Target: the bacterial thiamine biosynthesis protein ThiS.

Target sequence: MPIKVILSSTLRKYVPGYDPIKGLEMEVEEGTTLKDVMVRLKIPEKDIKIAMVNGVRVRLNKKLEGNERIGLFPAVGGG

Starting binder, a nanobody numbered sequentially along its chain: QVQLQESGGGLVQPGGSLRLSCAASGRTDGALNMSWFRQAPGKEREFVATADLIDGSTFYADSVQGRFTVSRDNAKNTVYLQMNSLKPEDTAVYYCAILIRLRRTTLRDYWGQGTQVTVSS

Predicted complex (target, then binder):
Amino acid sequence: MPIKVILSSTLRKYVPGYDPIKGLEMEVEEGTTLKDVMVRLKIPEKDIKIAMVNGVRVRLNKKLEGNERIGLFPAVGGG
Amino acid sequence: QVQLQESGGGLVQPGGSLRLSCAASGRTDGALNMSWFRQAPGKEREFVATADLIDGSTFYADSVQGRFTVSRDNAKNTVYLQMNSLKPEDTAVYYCAILIRLRRTTLRDYWGQGTQVTVSS
């Protein structure tokens, strides 16, 4: 199932070649949570302050349903 | 397409060891990492270990740190999970996953079928 991941600021370092205009498209399996996505991208949980799904703040155990736009925002702003 | 073949699961007594294997075949160009996850009955799937296929680094969940070791073949198509000092709480289906970059802005995650590990006296 397709999802789009938008990475802010210092989190972009975890995805080499991240395009801030297009974002990152991922095809994930059914049952994938937001935490799973972070693990697959090797983004440490401690680096995340805010996670959003379709503009709504969520916890990392949020189960994805496909076609979501995910925003991840760092614990330390920056840039 | 990518195919993952897991092996090495089984029944073992507490304190024992097992070695899992995950062989990736098919179109593996663009592979970024291979990871192990596990899921026990009635529990959420959890991360176990990852091997970065670009820089060779490894990373482990706290619950297995010091007991499990992930390693890879230099050909980058096979990873292993050496599990030592096994505990009943390590009982789960263990999954291998490979993350592939298809294009600069597109990734695809592939998962194996899983192999059962049972730690019981």

All structures and outcomes here are computed predictions, not measurements.

## Mutant 1: R101I+T105F

In the binder's CDR3 loop, R101 hydrogen-bonds to the backbone of target P16, while T105 rests against target D19 and K22 and pairs backbones with E25. Judged against the starting design, this mutant's predicted hold on the target is far looser. It cannot be placed reliably on ThiS. Losing the arginine's hydrogen bond or crowding position 105 could be responsible, and the starting design remains the current lead.

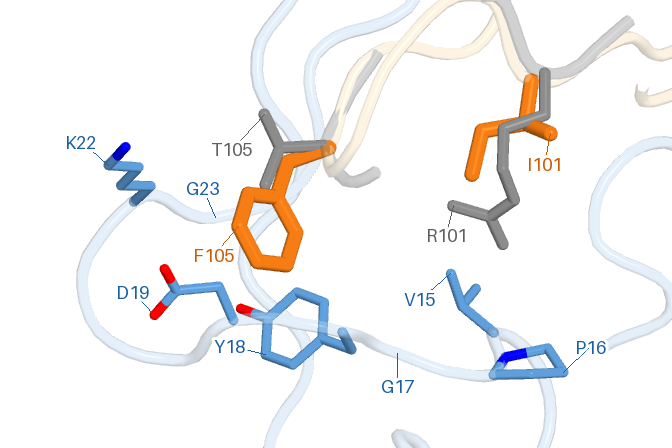
R101I+T105F near target P16, D19 and K22, with old side chains gray, new ones orange and target residues blue. Each close-up shows one of several predicted models, with close polar atoms joined by dashes; the text goes by what most predictions agree on, which may be fewer bonds.

## Mutant 2: L99R+R101F

Binder L99 lies against target R40, and binder R101 bonds to the target's P16 backbone. As far as predicted binding goes, L99R+R101F is highly detrimental. No dependable binding mode emerges. An arginine at 99 may repel target R40, and phenylalanine cannot supply the bond to P16, but the two effects are not separated.

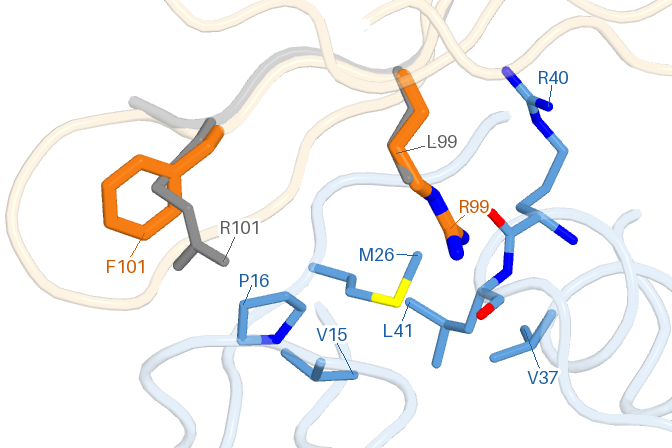
L99R+R101F laid onto the earlier design's pose, near target P16, M26 and R40.

## Mutant 3: I98W+R101V

Binder I98 only grazes target R40, while binder R101 reaches the backbone of target P16. Carrying I98W+R101V, the binder forms a modelled interaction far weaker than that of the current lead. Its position on the target is uncertain. Three poor mutants now share the loss of R101, which suggests that its hydrogen bond matters, although each has a second substitution.

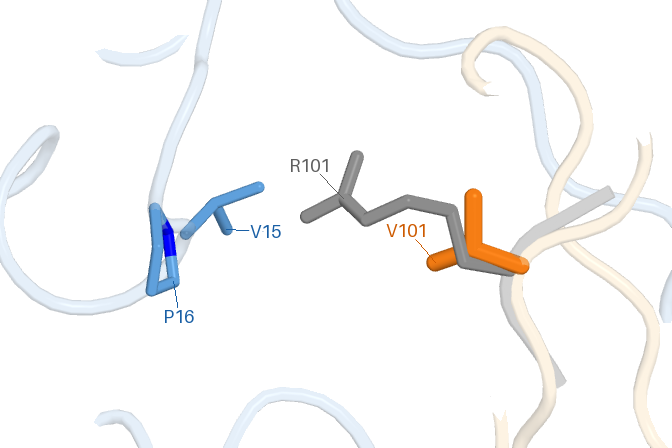
R101V laid onto the earlier design's pose, beside target V15 and P16.

## Mutant 4: R108T

Binder R108, further along CDR3, leans on target E27. Applied to this binder, R108T is predicted to be very detrimental to binding. The complex is too uncertain to show new contacts. A long, positive side chain probably suits the acidic E27, and threonine has neither the reach nor the charge.

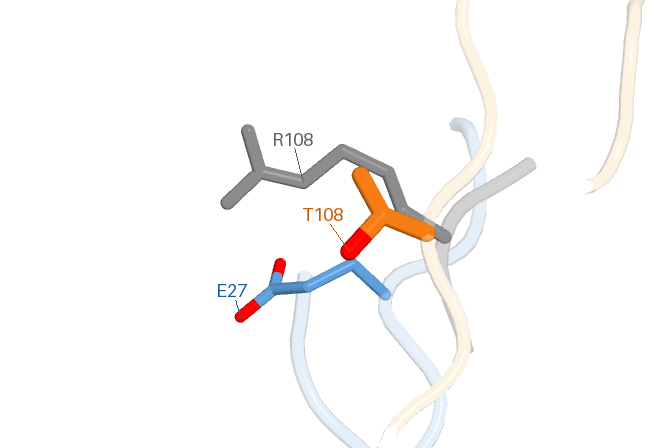
R108T beside target E27.

## Mutant 5: L107I+D109L

Binder L107 sits against target L24 and M26 and makes backbone hydrogen bonds with E25 and E27. Binder D109 also pairs backbones with target E27 and forms a salt bridge with R40. Note on L107I+D109L: it sharply weakens predicted affinity. There is no trustworthy placement to inspect. Leucine cannot keep the salt bridge, a plausible cause, though this pair alone cannot assign blame.

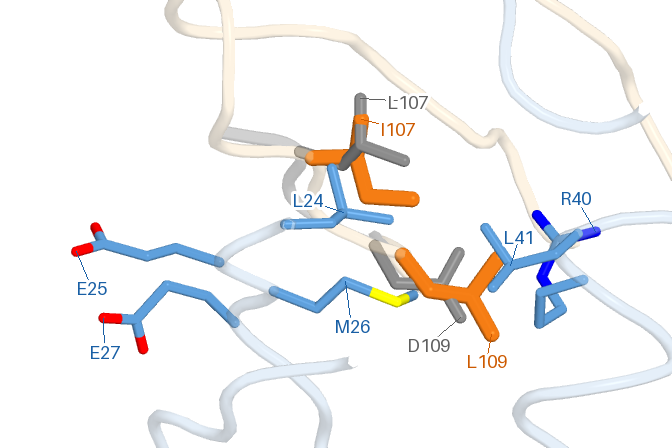
L107I+D109L laid onto the earlier design's pose, near target L24, M26, E27 and R40.

## Mutant 6: D29S+N33A

In the binder's CDR1, D29 has no consistent target contact, whereas N33 hydrogen-bonds to target R40 at both side chain and backbone. The computed effect of D29S+N33A on binding is strongly detrimental. The binder finds no well-defined position. Alanine cannot make those hydrogen bonds, so N33A is the likelier cause, though it is not tested alone.

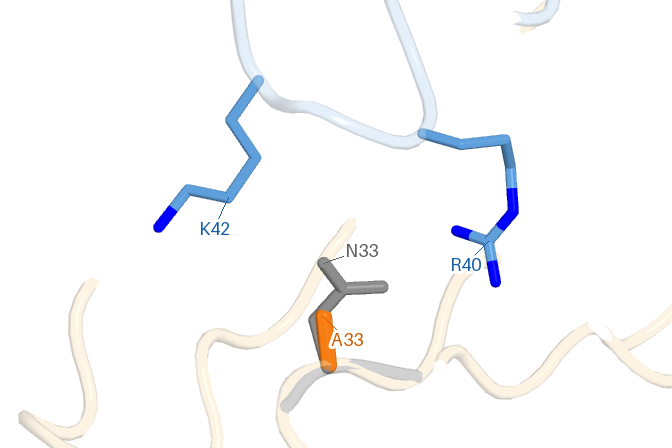
N33A laid onto the earlier design's pose, near target R40 and K42.

## Mutant 7: T106Y+R108K

Binder T106 touches target E25, and binder R108 touches target E27. Judged against the current lead, this mutant's predicted hold on the target is firmer. Y106 now spans both glutamates, and K108 keeps the contact with E27. The aromatic ring may cover more surface while lysine preserves length and positive charge, but the gain belongs to the pair. Both substitutions carry forward into the current lead.

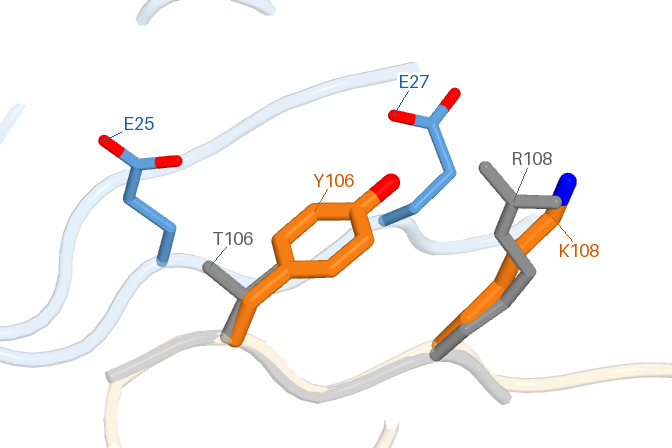
T106Y+R108K beside target E25 and E27.

## Mutant 8: L107N

Binder L107 meets target L24 and M26 with its side chain, and E25 and E27 with its backbone. As far as predicted binding goes, L107N is severely detrimental. No reliable arrangement of the complex results. Asparagine is close to leucine in size, so the likely problem is a polar amide buried against hydrophobic residues.

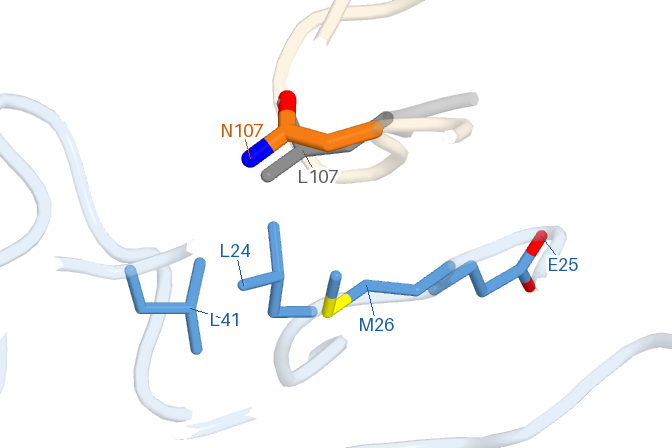
L107N laid onto the earlier design's pose, near target L24, M26 and L41.

## Mutant 9: T105I

Binder T105 contacts target D19 and K22 and shares a backbone hydrogen bond with E25. Carrying T105I, the binder is expected to interact more weakly than the current lead does. I105 keeps K22 and the backbone bond but no longer touches D19. Both residues are beta-branched, so the cost may come from placing a larger, nonpolar side chain among charged neighbours.

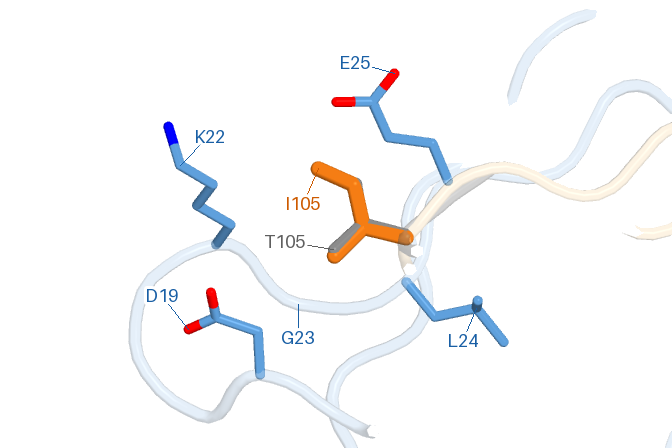
T105I near target D19, K22 and E25.

## Mutant 10: A97D

Binder A97, at the base of CDR3, hydrogen-bonds through its backbone to target R40. Applied to this binder, A97D is predicted to be highly detrimental to binding. The binding mode becomes uncertain. An acid near R40 might look attractive, but the existing bond uses the backbone, and there may be no room for a larger, charged side chain.

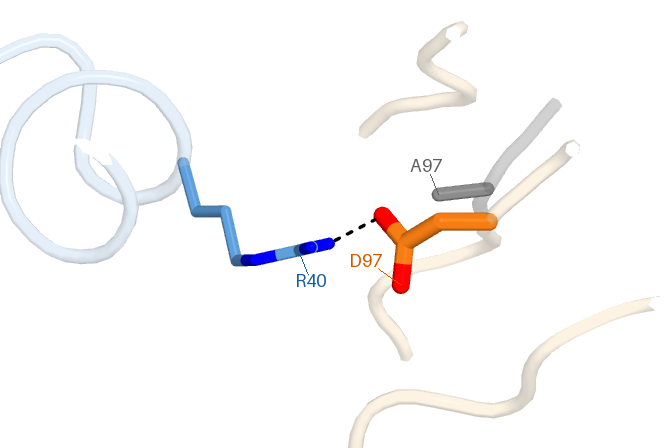
A97D beside target R40.

## Mutant 11: Y110R

Binder Y110, at the end of CDR3, makes no lasting contact with the target. Note on Y110R: it improves predicted affinity. R110 forms a salt bridge with target E29, so the gain probably comes from giving an unengaged position the length and charge to reach an acidic partner. Y110R joins the current lead.

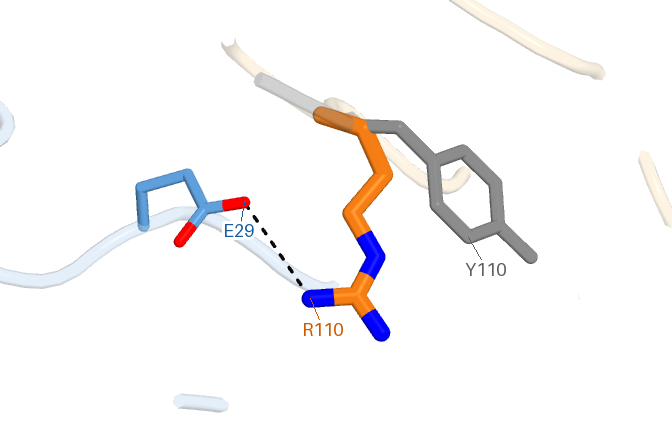
Y110R beside target E29.

## Mutant 12: S35G+I98F

Binder S35 in CDR1 hydrogen-bonds to target R40, which binder I98 only brushes. The computed effect of S35G+I98F on binding is strongly detrimental. G35 and F98 both make only marginal contact with R40, and elsewhere binder R104 loses touch with target D19. Removing the serine hydroxyl may leave R40 less well held, and the phenylalanine may shift CDR3, but neither change is isolated.

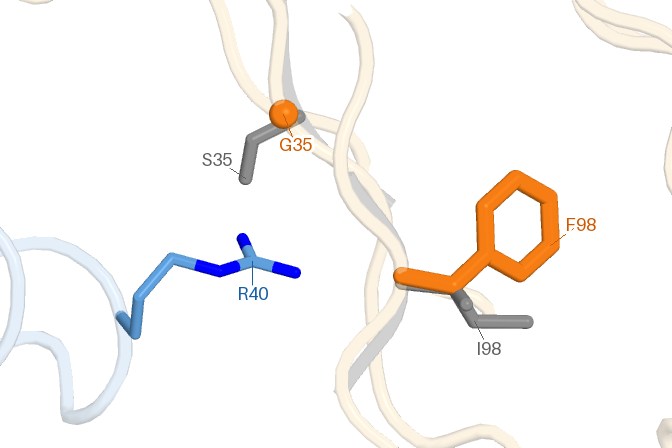
S35G+I98F near target R40.

## Mutant 13: L107I

Binder L107 nestles against target L24 and M26, with backbone bonds to E25 and E27. Judged against the current lead, the L107I mutant's predicted hold is about the same. I107 keeps all these contacts, suggesting that this patch accepts different hydrophobic shapes. That points to D109L as the main problem in mutant 5, although the background differs. L107I is not carried forward.

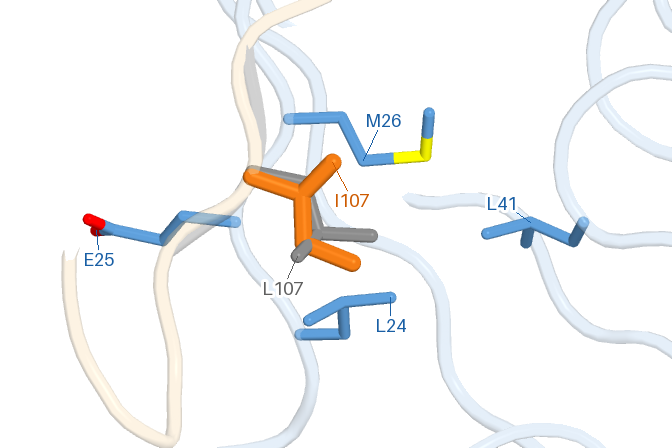
L107I near target L24, M26 and L41.

## Mutant 14: T105N+L107M

Binder T105 touches target D19 and K22, and binder L107 touches target L24 and M26. As far as predicted binding goes, T105N+L107M is beneficial. N105 retains K22 but not D19, M107 contacts L24 and trades M26 for target L41, and the backbone bonds to target E25 and E27 persist. Flexible methionine may fit the hydrophobic patch better while asparagine keeps 105 polar, though neither can be credited alone. The contact between 105 and D19 appears dispensable. Both substitutions enter the current lead.

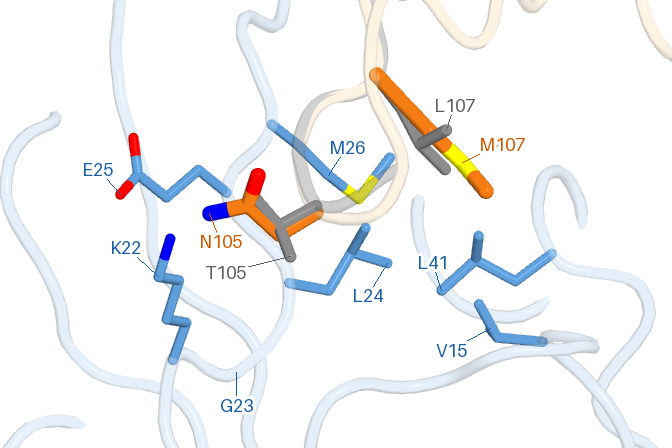
T105N+L107M near target K22, L24, M26 and L41.

## Mutant 15: R104L+N105I

Binder R104 hydrogen-bonds to the backbone of target G17 and lies along D19, while binder N105 touches target K22 and pairs backbones with E25. Carrying R104L+N105I, the binder forms a weaker modelled interaction than the current lead. L104 touches G17 but loses the hydrogen bond and D19, whereas I105 keeps the contacts of N105. Together with mutant 9, this suggests that this charged stretch of the target prefers polar partners.

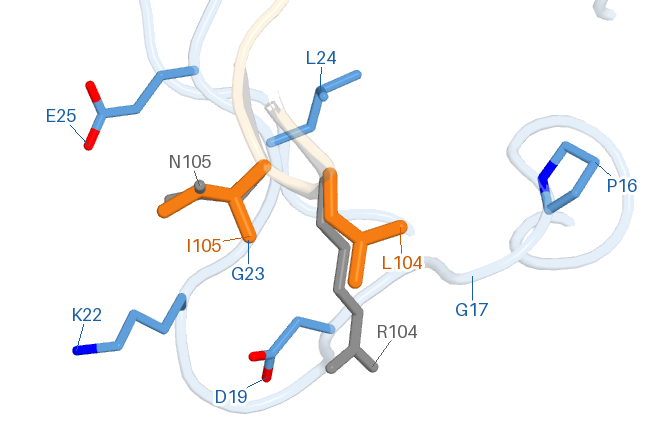
R104L+N105I near target G17, D19 and K22.

## Mutant 16: N105Y+Y106N

Binder N105 sits beside target K22, and binder Y106 covers target E25 and E27. The predicted effect of N105Y+Y106N on binding is very detrimental. Y105 keeps K22 and the backbone bond to E25, while N106 hydrogen-bonds to E25 but loses E27. An exposed hydrogen bond may be a poor replacement for the ring's broad contact. Bulk at 105 could also hurt, though its contacts do not show this. The current lead stands.

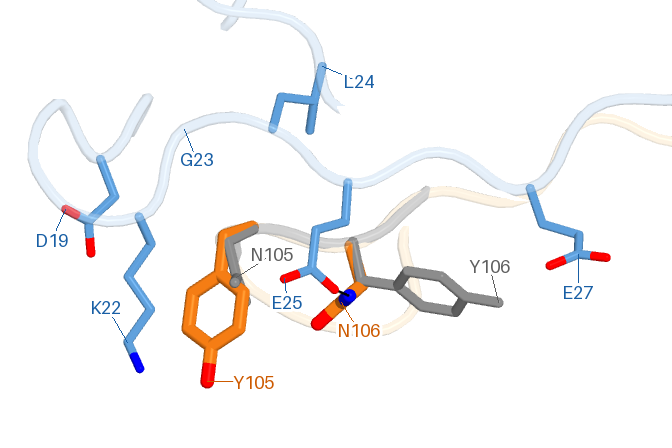
N105Y+Y106N near target K22, E25 and E27.

## Final design and what the target favors

The best design is mutant 14, which carries T105N+T106Y+L107M+R108K+Y110R and is predicted to bind far better than the start, with a confidently modelled interface.

Final sequence: QVQLQESGGGLVQPGGSLRLSCAASGRTDGALNMSWFRQAPGKEREFVATADLIDGSTFYADSVQGRFTVSRDNAKNTVYLQMNSLKPEDTAVYYCAILIRLRRNYMKDRWGQGTQVTVSS

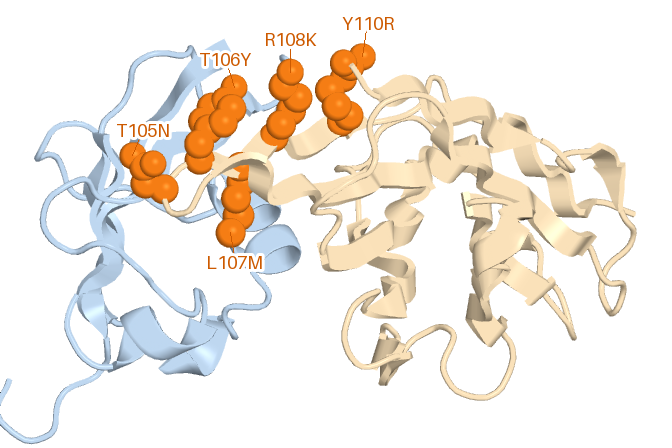
The whole final complex, with the target pale blue, the binder pale orange and side chains that differ from the start as orange spheres.

The predictions favor a CDR3 that runs along the target's strand, with the backbones of binder 105, 107 and 109 bonded to target E25 and E27. Along it, they favor a small polar residue at 105, tyrosine at 106, a hydrophobic residue at 107 (leucine, isoleucine or methionine), and long, positive side chains at 108 and 110 facing target E27 and E29. Binder arginines at 101 and 104 add hydrogen bonds to the target loop at P16 and G17.

The other anchor is target R40, held by binder N33, S35, D109 and the A97 backbone, and flanked by L99 and F37. Around it, binder F37 and F47 cover target V39, binder W111 meets target E29, and binder R45 and D52 form salt bridges with target D36 and K42, respectively. These five binder positions are untested.

The predictions disfavor removing the polar partners of target R40, or putting a positive charge at binder 99, an aspartate at 97, a polar residue at 107 or a short, neutral one at 108. They also disfavor hydrophobic replacements at 101, 104 and 105. Single substitutions support the preferences at 97, 105, 107, 108 and 110, while the others rest on paired changes and are less certain.